# Editing a nanobody against a VOC domain-containing protein

The target is a VOC domain-containing protein from unclassified Acidobacteriota, possibly just one domain of it.

Target sequence: MRDAGELHATVGIAVPPETFGRIRNANGSPPLAHVPPGQDAEEFELKFSGTVRLDILTTKAPQGDGAIARFLEKFGEGIQQVEFAVTNVDRATELLLTRFGQSPIYPHTRPGADGTRMNFFLVSAPQGRKVLVELVETPSRQF

Starting nanobody: QVQLQESGGGLVQPGGSLRLSCAASGTSSILEVDGWYRQAPGKERELVASILFFGNAFYAESVEGRFTISRDNVKNTLYLQMNSLKPEDTAMYYCRDYEDDSWGQGTQVTVSS

This is the structural model for those sequences.
């Protein structure tokens, strides 16, 4: 159960299939996460402290043209995506725009899975890299 | 800087179909976040469809079920398949690369009898 105002972060790290297996074995072989059909990914999650999670990602087809395979060929291992769970996506989006000049990808907050609300941002990192950042808000039960 | 060139527009009858293409050169992103927008005369440019890293697609309500966005990573080309076209789909269609905030010059789609 998350405290009010506490942020949770999930960092997606893409690795080759051999490294994926090695990391998984070294961490007690956690179960593979559910990945939607048609996505070129295998995934398991490592949890730290309770506010940070790592999603270790690999490609099902290392020589194919799927998203993770292309990422690995172009950049090697690395951070592919970051997700922040936030209490209010609209408010967080406004702050990112007004204080940091970061514009969202969608002009308005969008519905996501399981009643969530979300938007995406592309954030610049060193060496010309871009990181996809998702802000996600879970449904509120407040009336 | 990425350069974008749209093609495939034209004049079509209501109920017809068109396939728009957007060829990209110079793409250097780790993420392939792209979209199609349209602008009718006297209106603001609006998002029609977008596609994210894993191929997840978003559609504006007015086109959902009729339009399909797709990407060919080998050809570095973004597509918009437009079916069951209506007169209100008449607009200049633009592709956008979110990473460079780059736009193409547009391709005109006109739906009339």
């Amino acid at each position: 159960m998350r405290d009010a105002g506490e942020l949770h972060a999930t960092v997606g790290i893409a690795v080759p299939p051999e490294t994926f297996g090695r990391i998984r074995n070294a961490n007690g072989s956690p179960p593979l996460a559910h990945v939607p059909p048609g996505q070129d990914a295998e995934e398991f999650e490592l949890k730290f402290s309770g506010t940070v999670r790592l999603d270790i990602l690999t490609t099902k087809a290392p020589q194919g043209d799927g998203a993770i395979a292309r990422f690995l060929e172009k950049f090697g291992e690395g951070i592919q995506q970051v997700e922040f769970a936030v209490t209010n996506v609209d408010r967080a989006t406004e702050l990112l725009l007004t204080r940091f000049g970061q514009s969202p990808i969608y002009p308005h907050t969008r519905p996501g899975a399981d009643g969530t609300r979300m938007n995406f941002f592309l954030v610049s990192a060193p060496q010309g890299r871009k990181v996809l950042v998702e802000l996600v808000e879970t449904p509120s039960r407040q009336f | 800087q990425v350069q974008l060139q749209e093609s495939g527009g034209g004049l079509v009858q209501p109920g017809g179909s068109l396939r728009l293409s957007c060829a990209a050169s110079g793409t250097s992103s780790i993420l392939e976040v792209d979209g199609w927008y349209r602008q009718a005369p006297g209106k603001e440019r609006e998002l029609v469809a977008s596609i994210l890293f894993f191929g997840n697609a978003f559609y504006a309500e007015s086109v959902e079920g009729r339009f399909t966005i797709s990407r060919d990573n080998v050809k570095n080309t973004l597509y918009l398949q437009m079916n069951s076209l209506k007169p209100e789909d008449t607009a200049m269609y633009y592709c956008r690369d979110y990473e460079d905030d780059s736009w193409g010059q547009g391709t005109q789609v006109t739906v009339s009898s």

The site spans a helix carrying target Ala67, Ile68 and Arg70, strands carrying Gln80, Arg110, Phe120 and Leu122, and a loop carrying Ile105. All three of the nanobody's binding loops, or CDRs, reach it. In CDR1, binder Glu32 forms a salt bridge with target Arg70. In CDR2, binder Phe53 and Phe54 lie against the helix, and in CDR3, binder Tyr98 and Glu99 meet target Ile105 and Leu122.

Residues are numbered sequentially along each chain, without an antibody numbering scheme. All structures and binding outcomes here come from a model, and none has been measured.

## Step 1: Ile30 to Arg and Phe58 to Asn

Together, these edits are predicted to improve binding. Binder Ile30 only grazes target Lys74, whereas Arg30 lies against target Arg70 and forms a salt bridge with Glu73. Binder Asn58 keeps the old ring's contact with target Arg110, adds a hydrogen bond to it and reaches Tyr106. Either new polar interaction could explain the gain. Both edits are carried forward.

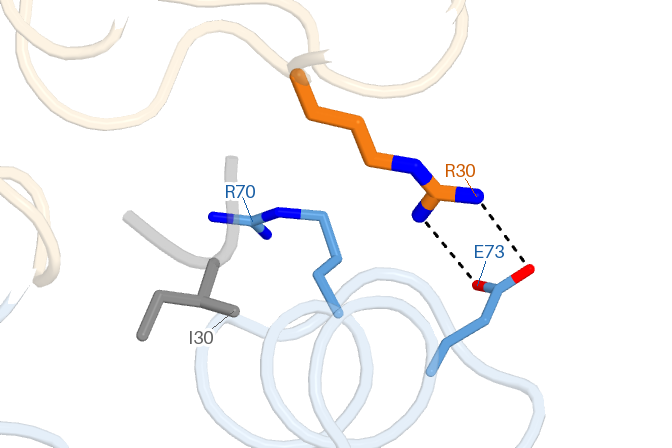
Ile30 to Arg near target Arg70 and Glu73, overlaid on the new pose, with the old side chain gray, the new one orange and target residues blue. Here and below, any dashes link polar atoms that lie close in one sampled model; some don't hold up in repeat predictions, and the text doesn't count them.

## Step 2: Ser50 to Val, Leu52 to Ile and Tyr59 to Lys

Predicted affinity increases. Binder Val50 rests on target Tyr106, which serine hardly reaches. Binder Ile52 keeps target Phe120 and adds Ile105 and Leu132, while position 59 trades a backbone hydrogen bond to target Arg110 for contact with Phe120.

Fuller coverage of this hydrophobic surface may be what helps, though the pose also shifts and binder Phe54 leaves target Gln39, Ala67 and Ile68. All three edits join the best design so far.

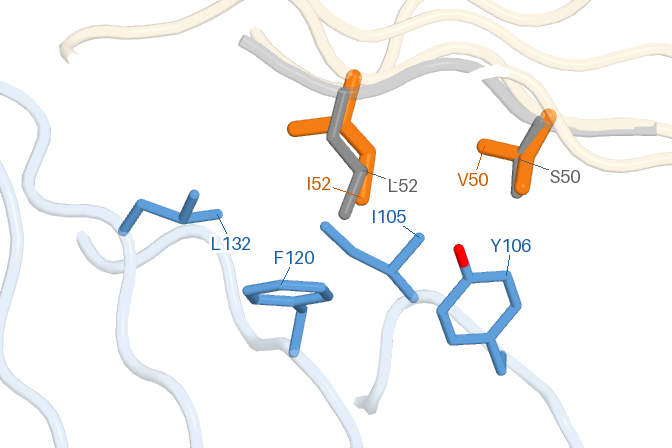
Leu52 to Ile and Ser50 to Val, with target Ile105, Tyr106, Phe120 and Leu132.

## Step 3: Arg30 to Lys, Val33 to Leu and Ala57 to Phe

By the model, this variant is much less likely to bind. Binder Lys30 keeps the positive charge but holds no steady contact. Binder Leu33 adds target Ile105, and binder Phe57 presses against target Gln81, Phe120 and Leu132, while binder Ile52 loses Leu132. The new ring may be displacing a neighbor, so added contact need not be a gain. The edits are dropped.

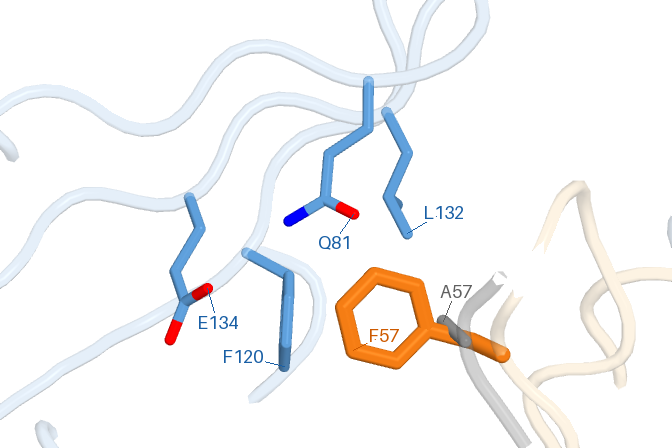
Ala57 to Phe, with target Gln81, Phe120, Leu132 and Glu134.

## Step 4: Phe54 to Gln, Gly55 to Ile and Tyr98 to Gly

This combination is predicted to impair binding and is set aside. In the best design so far, binder Phe54 occupies a largely hydrophobic pocket lined by target Phe71, Phe75, Gln80, Leu122, Lys130, Val131 and Leu132. In a shifted pose, Gln54 instead meets target Gln81 and Phe120.

Binder Ile55 replaces glycine's backbone hydrogen bond to target Ile68 with side-chain contacts, and binder Gly98 loses tyrosine's hold on target Ile105. Removing two aromatic rings plausibly costs more than the isoleucine returns.

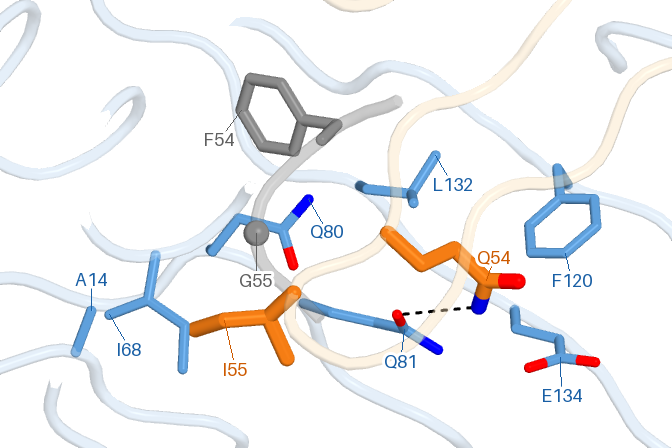
Phe54 to Gln and Gly55 to Ile, with target Ile68, Gln80, Gln81 and Phe120.

## Step 5: Phe54 to Arg, Tyr98 to Asp and Glu99 to Arg

Predicted affinity decreases sharply. The binder moves, and its Arg54 pairs with target Glu83 and Glu134 outside the pocket. Binder Asp98 loses target Ile105, and the salt bridges from binder positions 99 and 32 to target Lys74 and Arg70, respectively, disappear. The new ion pairs apparently cannot cover these losses, and none of the edits is kept.

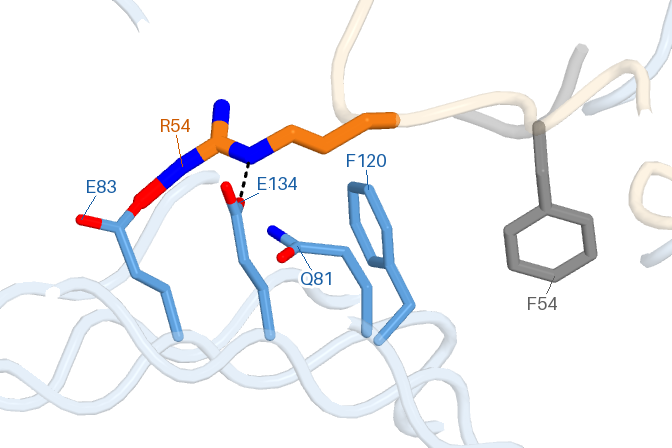
Phe54 to Arg, overlaid on the new pose, with target Glu83, Phe120 and Glu134.

## Step 6: Ile52 to Leu and Phe54 to Leu

The two leucines make binding less likely, by the model, and are discarded. Binder Leu52 loses target Leu132, and as the pose changes, binder Leu54 exchanges the whole pocket for target Ala67. Both positions remain hydrophobic, which suggests that shape matters as well as greasiness.

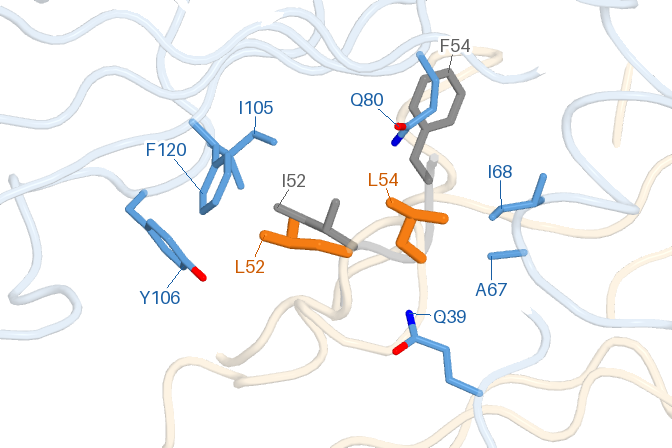
Phe54 to Leu and Ile52 to Leu, overlaid on the new pose, with target Ala67, Ile105 and Phe120.

## Step 7: Arg30 to Ser, Leu31 to Pro and Val50 to Phe

These edits are predicted to impair binding severely and are not kept. Beforehand, binder Arg30 and Leu31 engage target Arg70, and binder Val50 touches target Tyr106. The model cannot place the variant reliably, so there are no new contacts to explain the result. Proline restricts the backbone and might distort CDR1, but that is conjecture.

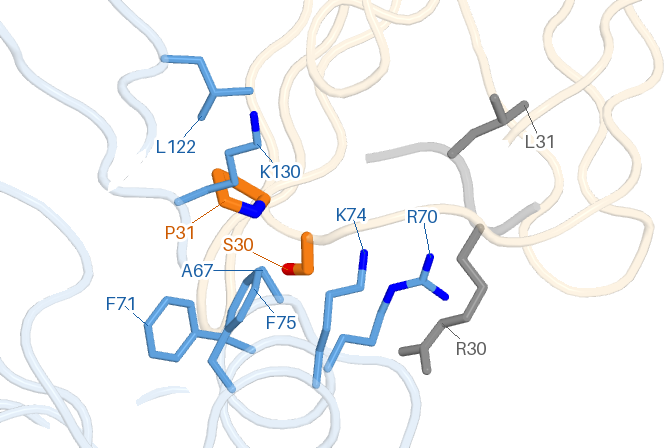
Arg30 to Ser and Leu31 to Pro, laid onto the earlier pose, with target Arg70, Phe71 and Lys74.

## Step 8: Arg30 to Pro and Lys59 to Glu

A large decrease in predicted affinity follows. Binder Pro30 gives up target Arg70 and Glu73 and merely brushes Lys74 and Phe75. Binder Glu59 loses target Phe120 without finding another stable partner, and the pose moves. The rigid proline, the charge reversal or both could be responsible. Neither is retained.

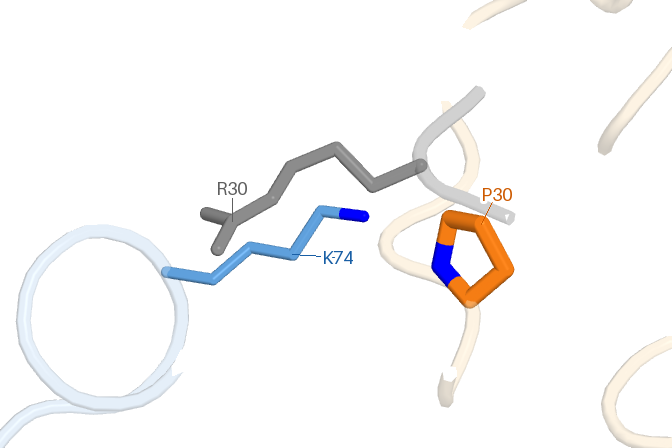
Arg30 to Pro, overlaid on the new pose, with target Lys74.

## Step 9: Arg30 to Ser, Phe54 to Tyr and Asn56 to Phe

Predicted affinity is essentially unchanged. Binder Ser30 loses the salt bridge to target Glu73. In a new pose, binder Tyr54 lies against target Phe120 and Leu132 and hydrogen-bonds to Glu83 and Glu134. Binder Phe56 trades hydrogen bonds to target Gln80 for contact with Val35, Ala41 and Glu43.

Gains and losses may cancel, and arginine at binder position 30 is evidently not indispensable. The design from step 2 remains the best so far.

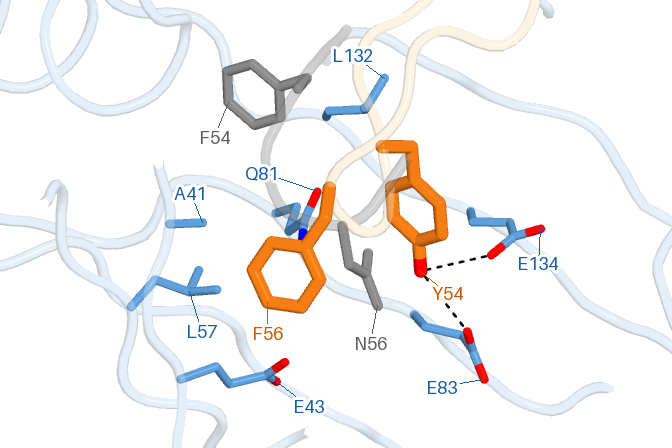
Phe54 to Tyr and Asn56 to Phe, overlaid on the new pose, with target Glu43, Leu57, Glu83 and Glu134.

## Step 10: Ile52 to Met, Phe53 to Tyr and Gly55 to Phe

The model finds this variant less likely to bind. Binder Met52 swaps target Leu132 for Tyr106, and binder Tyr53 keeps only target Ala67. Binder Phe55 reaches target Leu57, Ile68 and Gln81 but lacks glycine's backbone hydrogen bond. The unedited binder Phe54 also loses part of its pocket, perhaps because the added bulk repositions CDR2. The edits are left behind.

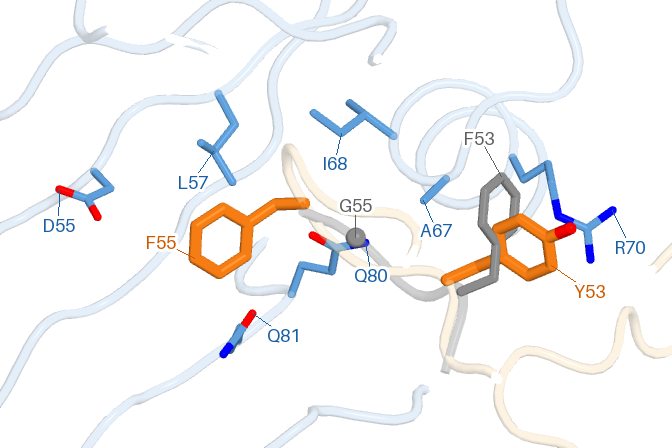
Gly55 to Phe and Phe53 to Tyr, with target Leu57, Ala67, Ile68 and Gln81.

## Step 11: Val50 to Ser, Phe54 to Leu and Asn56 to Thr

Predicted affinity falls steeply, so the edits are dropped. Binder Ser50 scarcely reaches target Tyr106, and binder Leu54 retains only target Leu132 from the pocket. Binder Thr56 loses asparagine's hydrogen bonds to target Gln80. Thinning the interface in three places at once probably explains the size of the fall.

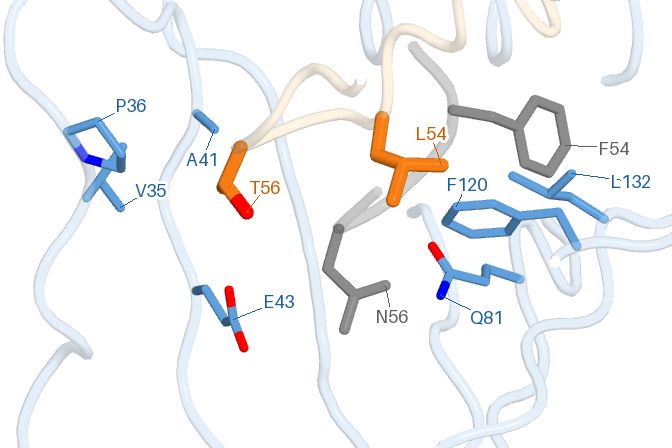
Phe54 to Leu and Asn56 to Thr, overlaid on the new pose, with target Pro36, Glu43 and Leu132.

## Step 12: Phe53 to Met and Phe54 to Leu

Replacing both rings is predicted to impair binding. Binder Phe53 covers target Gly66, Ala67 and Arg70, whereas Met53 just skims Ala67. Binder Leu54 again holds only target Leu132. These aliphatic side chains seem unable to match the broad faces of the phenylalanines, which stay in the design.

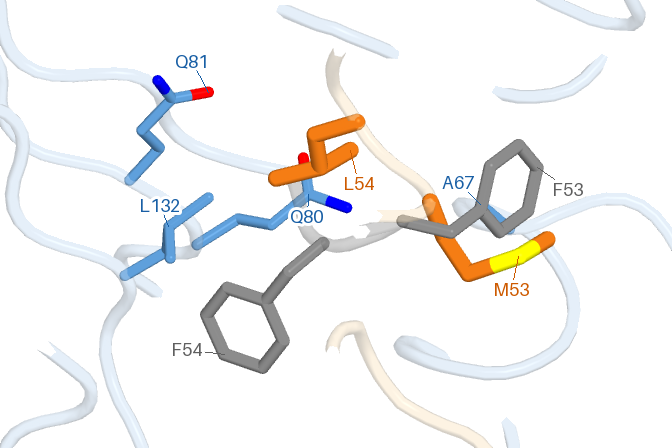
Phe54 to Leu and Phe53 to Met, overlaid on the new pose, with target Ala67, Gln80 and Leu132.

## Step 13: Asn56 to Ser, Tyr98 to Gly and Glu99 to Leu

Binding becomes less likely, by the model. Binder Ser56 still hydrogen-bonds to target Gln80 and adds Gln81, but binder Gly98 loses target Ile105. Binder Leu99 gains contact with target Phe75 at the expense of the salt bridge to Lys74. As in step 4, the missing ring at binder position 98 is a possible cause, though neither step isolates it. These edits are not carried forward.

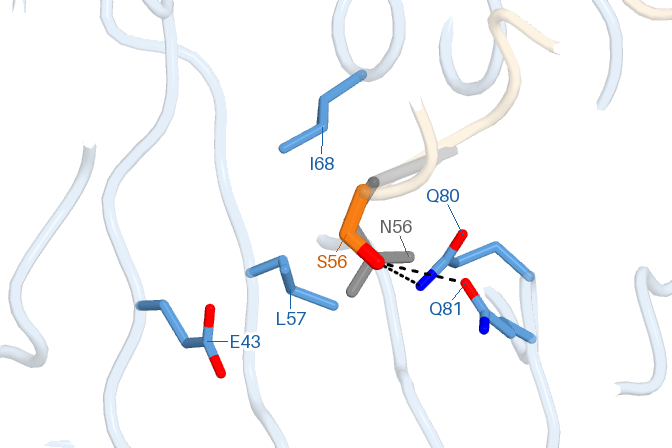
Asn56 to Ser, with target Leu57, Gln80 and Gln81.

## Step 14: Glu32 to Asp, Val50 to Trp and Phe54 to Tyr

Here predicted affinity decreases, and the best design so far stands. The shorter binder Asp32 keeps its salt bridge to target Arg70 but loses Lys74. Binder Trp50 contacts target Tyr106 and Arg110, and binder Tyr54 fills much of the original pocket, while backbone hydrogen bonds from binder Gly55 and Asn56 disappear. With such mixed changes, the contacts give no clear explanation.

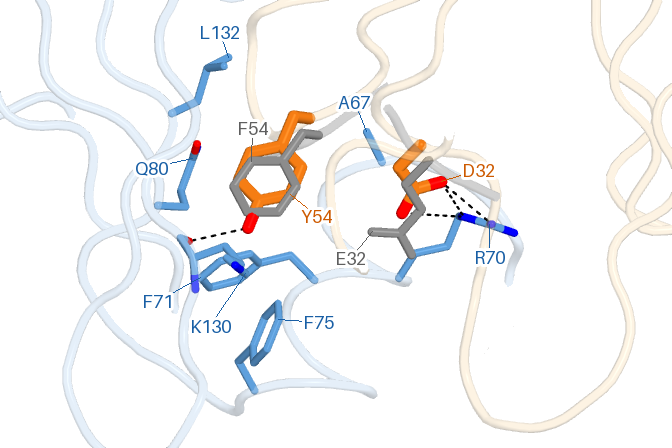
Phe54 to Tyr and Glu32 to Asp, with target Arg70, Phe71, Lys130 and Leu132.

## Step 15: Ile52 to Leu, Phe54 to Leu and Asn56 to Thr

This set is predicted to impair binding greatly and is discarded. In an altered pose, binder Leu52 loses target Leu132, binder Leu54 moves to target Gln39 and Ile68, and binder Thr56 has no lasting contact. Only Asn56 to Thr separates this variant from step 6, where the loss is milder. Threonine therefore appears to add a cost in this setting, perhaps because it cannot reproduce asparagine's hydrogen bonding.

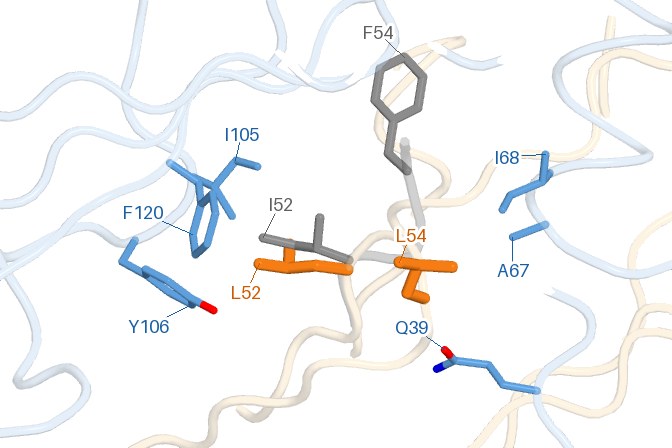
Phe54 to Leu and Ile52 to Leu, overlaid on the new pose, with target Gln39, Ile68, Ile105 and Phe120.

## Step 16: Arg30 to Tyr, Glu32 to Leu and Tyr98 to Phe

The three edits are predicted to improve binding and are kept. Binder Tyr30 lies against target Phe71 and Phe75, giving up the salt bridge to Glu73 but also removing a positive charge from beside target Arg70. Binder Leu32 trades its salt bridges for contact with target Gln80. Binder Phe98 stays on target Ile105 without tyrosine's hydrogen bond.

The pose shifts, and binder Phe54 now sits against target Gln81, Phe120, Leu132 and Glu134. Covering nonpolar surface may be worth more here than the lost ion pairs, but no single edit can take the credit.

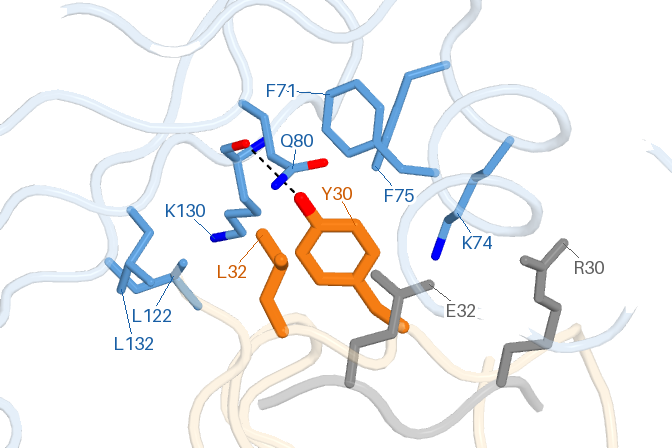
Arg30 to Tyr and Glu32 to Leu, overlaid on the new pose, with target Phe71, Phe75 and Gln80.

## The final design

The best design overall combines the edits of steps 1, 2 and 16, and its predicted affinity is far higher than the starting nanobody's. The model places it on the target with confidence.

Final nanobody: QVQLQESGGGLVQPGGSLRLSCAASGTSSYLLVDGWYRQAPGKERELVAVIIFFGNANKAESVEGRFTISRDNVKNTLYLQMNSLKPEDTAMYYCRDFEDDSWGQGTQVTVSS

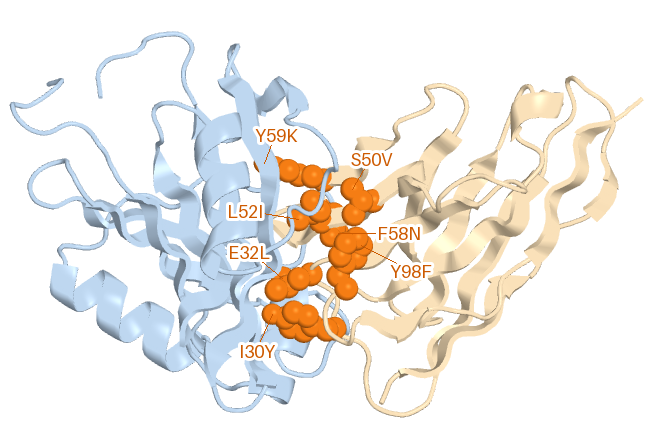
The final complex, with the target pale blue, the binder pale orange and side chains that differ from the start as orange spheres.

## What this target wants from a binder

The predictions favor broad hydrophobic coverage, much of it from CDR2. Binder Val50 and Ile52 cover target Tyr106, Phe120 and Leu132, binder Phe53 meets the helix at target Ala67 and Ile68, and binder Phe54 lies on the strands. An aromatic ring at position 54 is the most consistent preference: every variant with Leu, Gln or Arg there fares worse, although always alongside other edits. Tyrosine appears in one neutral variant and one poorer one.

Next to these rings, the model favors a small Gly55 and a polar Asn56, which finish with hydrogen bonds to target Gln81, His34 and Glu43. In the other loops, it favors the combination of aromatic Tyr30 against target Phe71 and Phe75, aliphatic Leu32 against target Gln80, and aromatic Phe98 against target Ile105.

Within the combinations tried, the predictions argue against proline in CDR1, bulk at binder positions 55 and 57, large aromatics at 50, threonine at 56 and glycine at 98. They also suggest judging a new salt bridge or a larger side chain by what it displaces, since an edit can move the whole binder.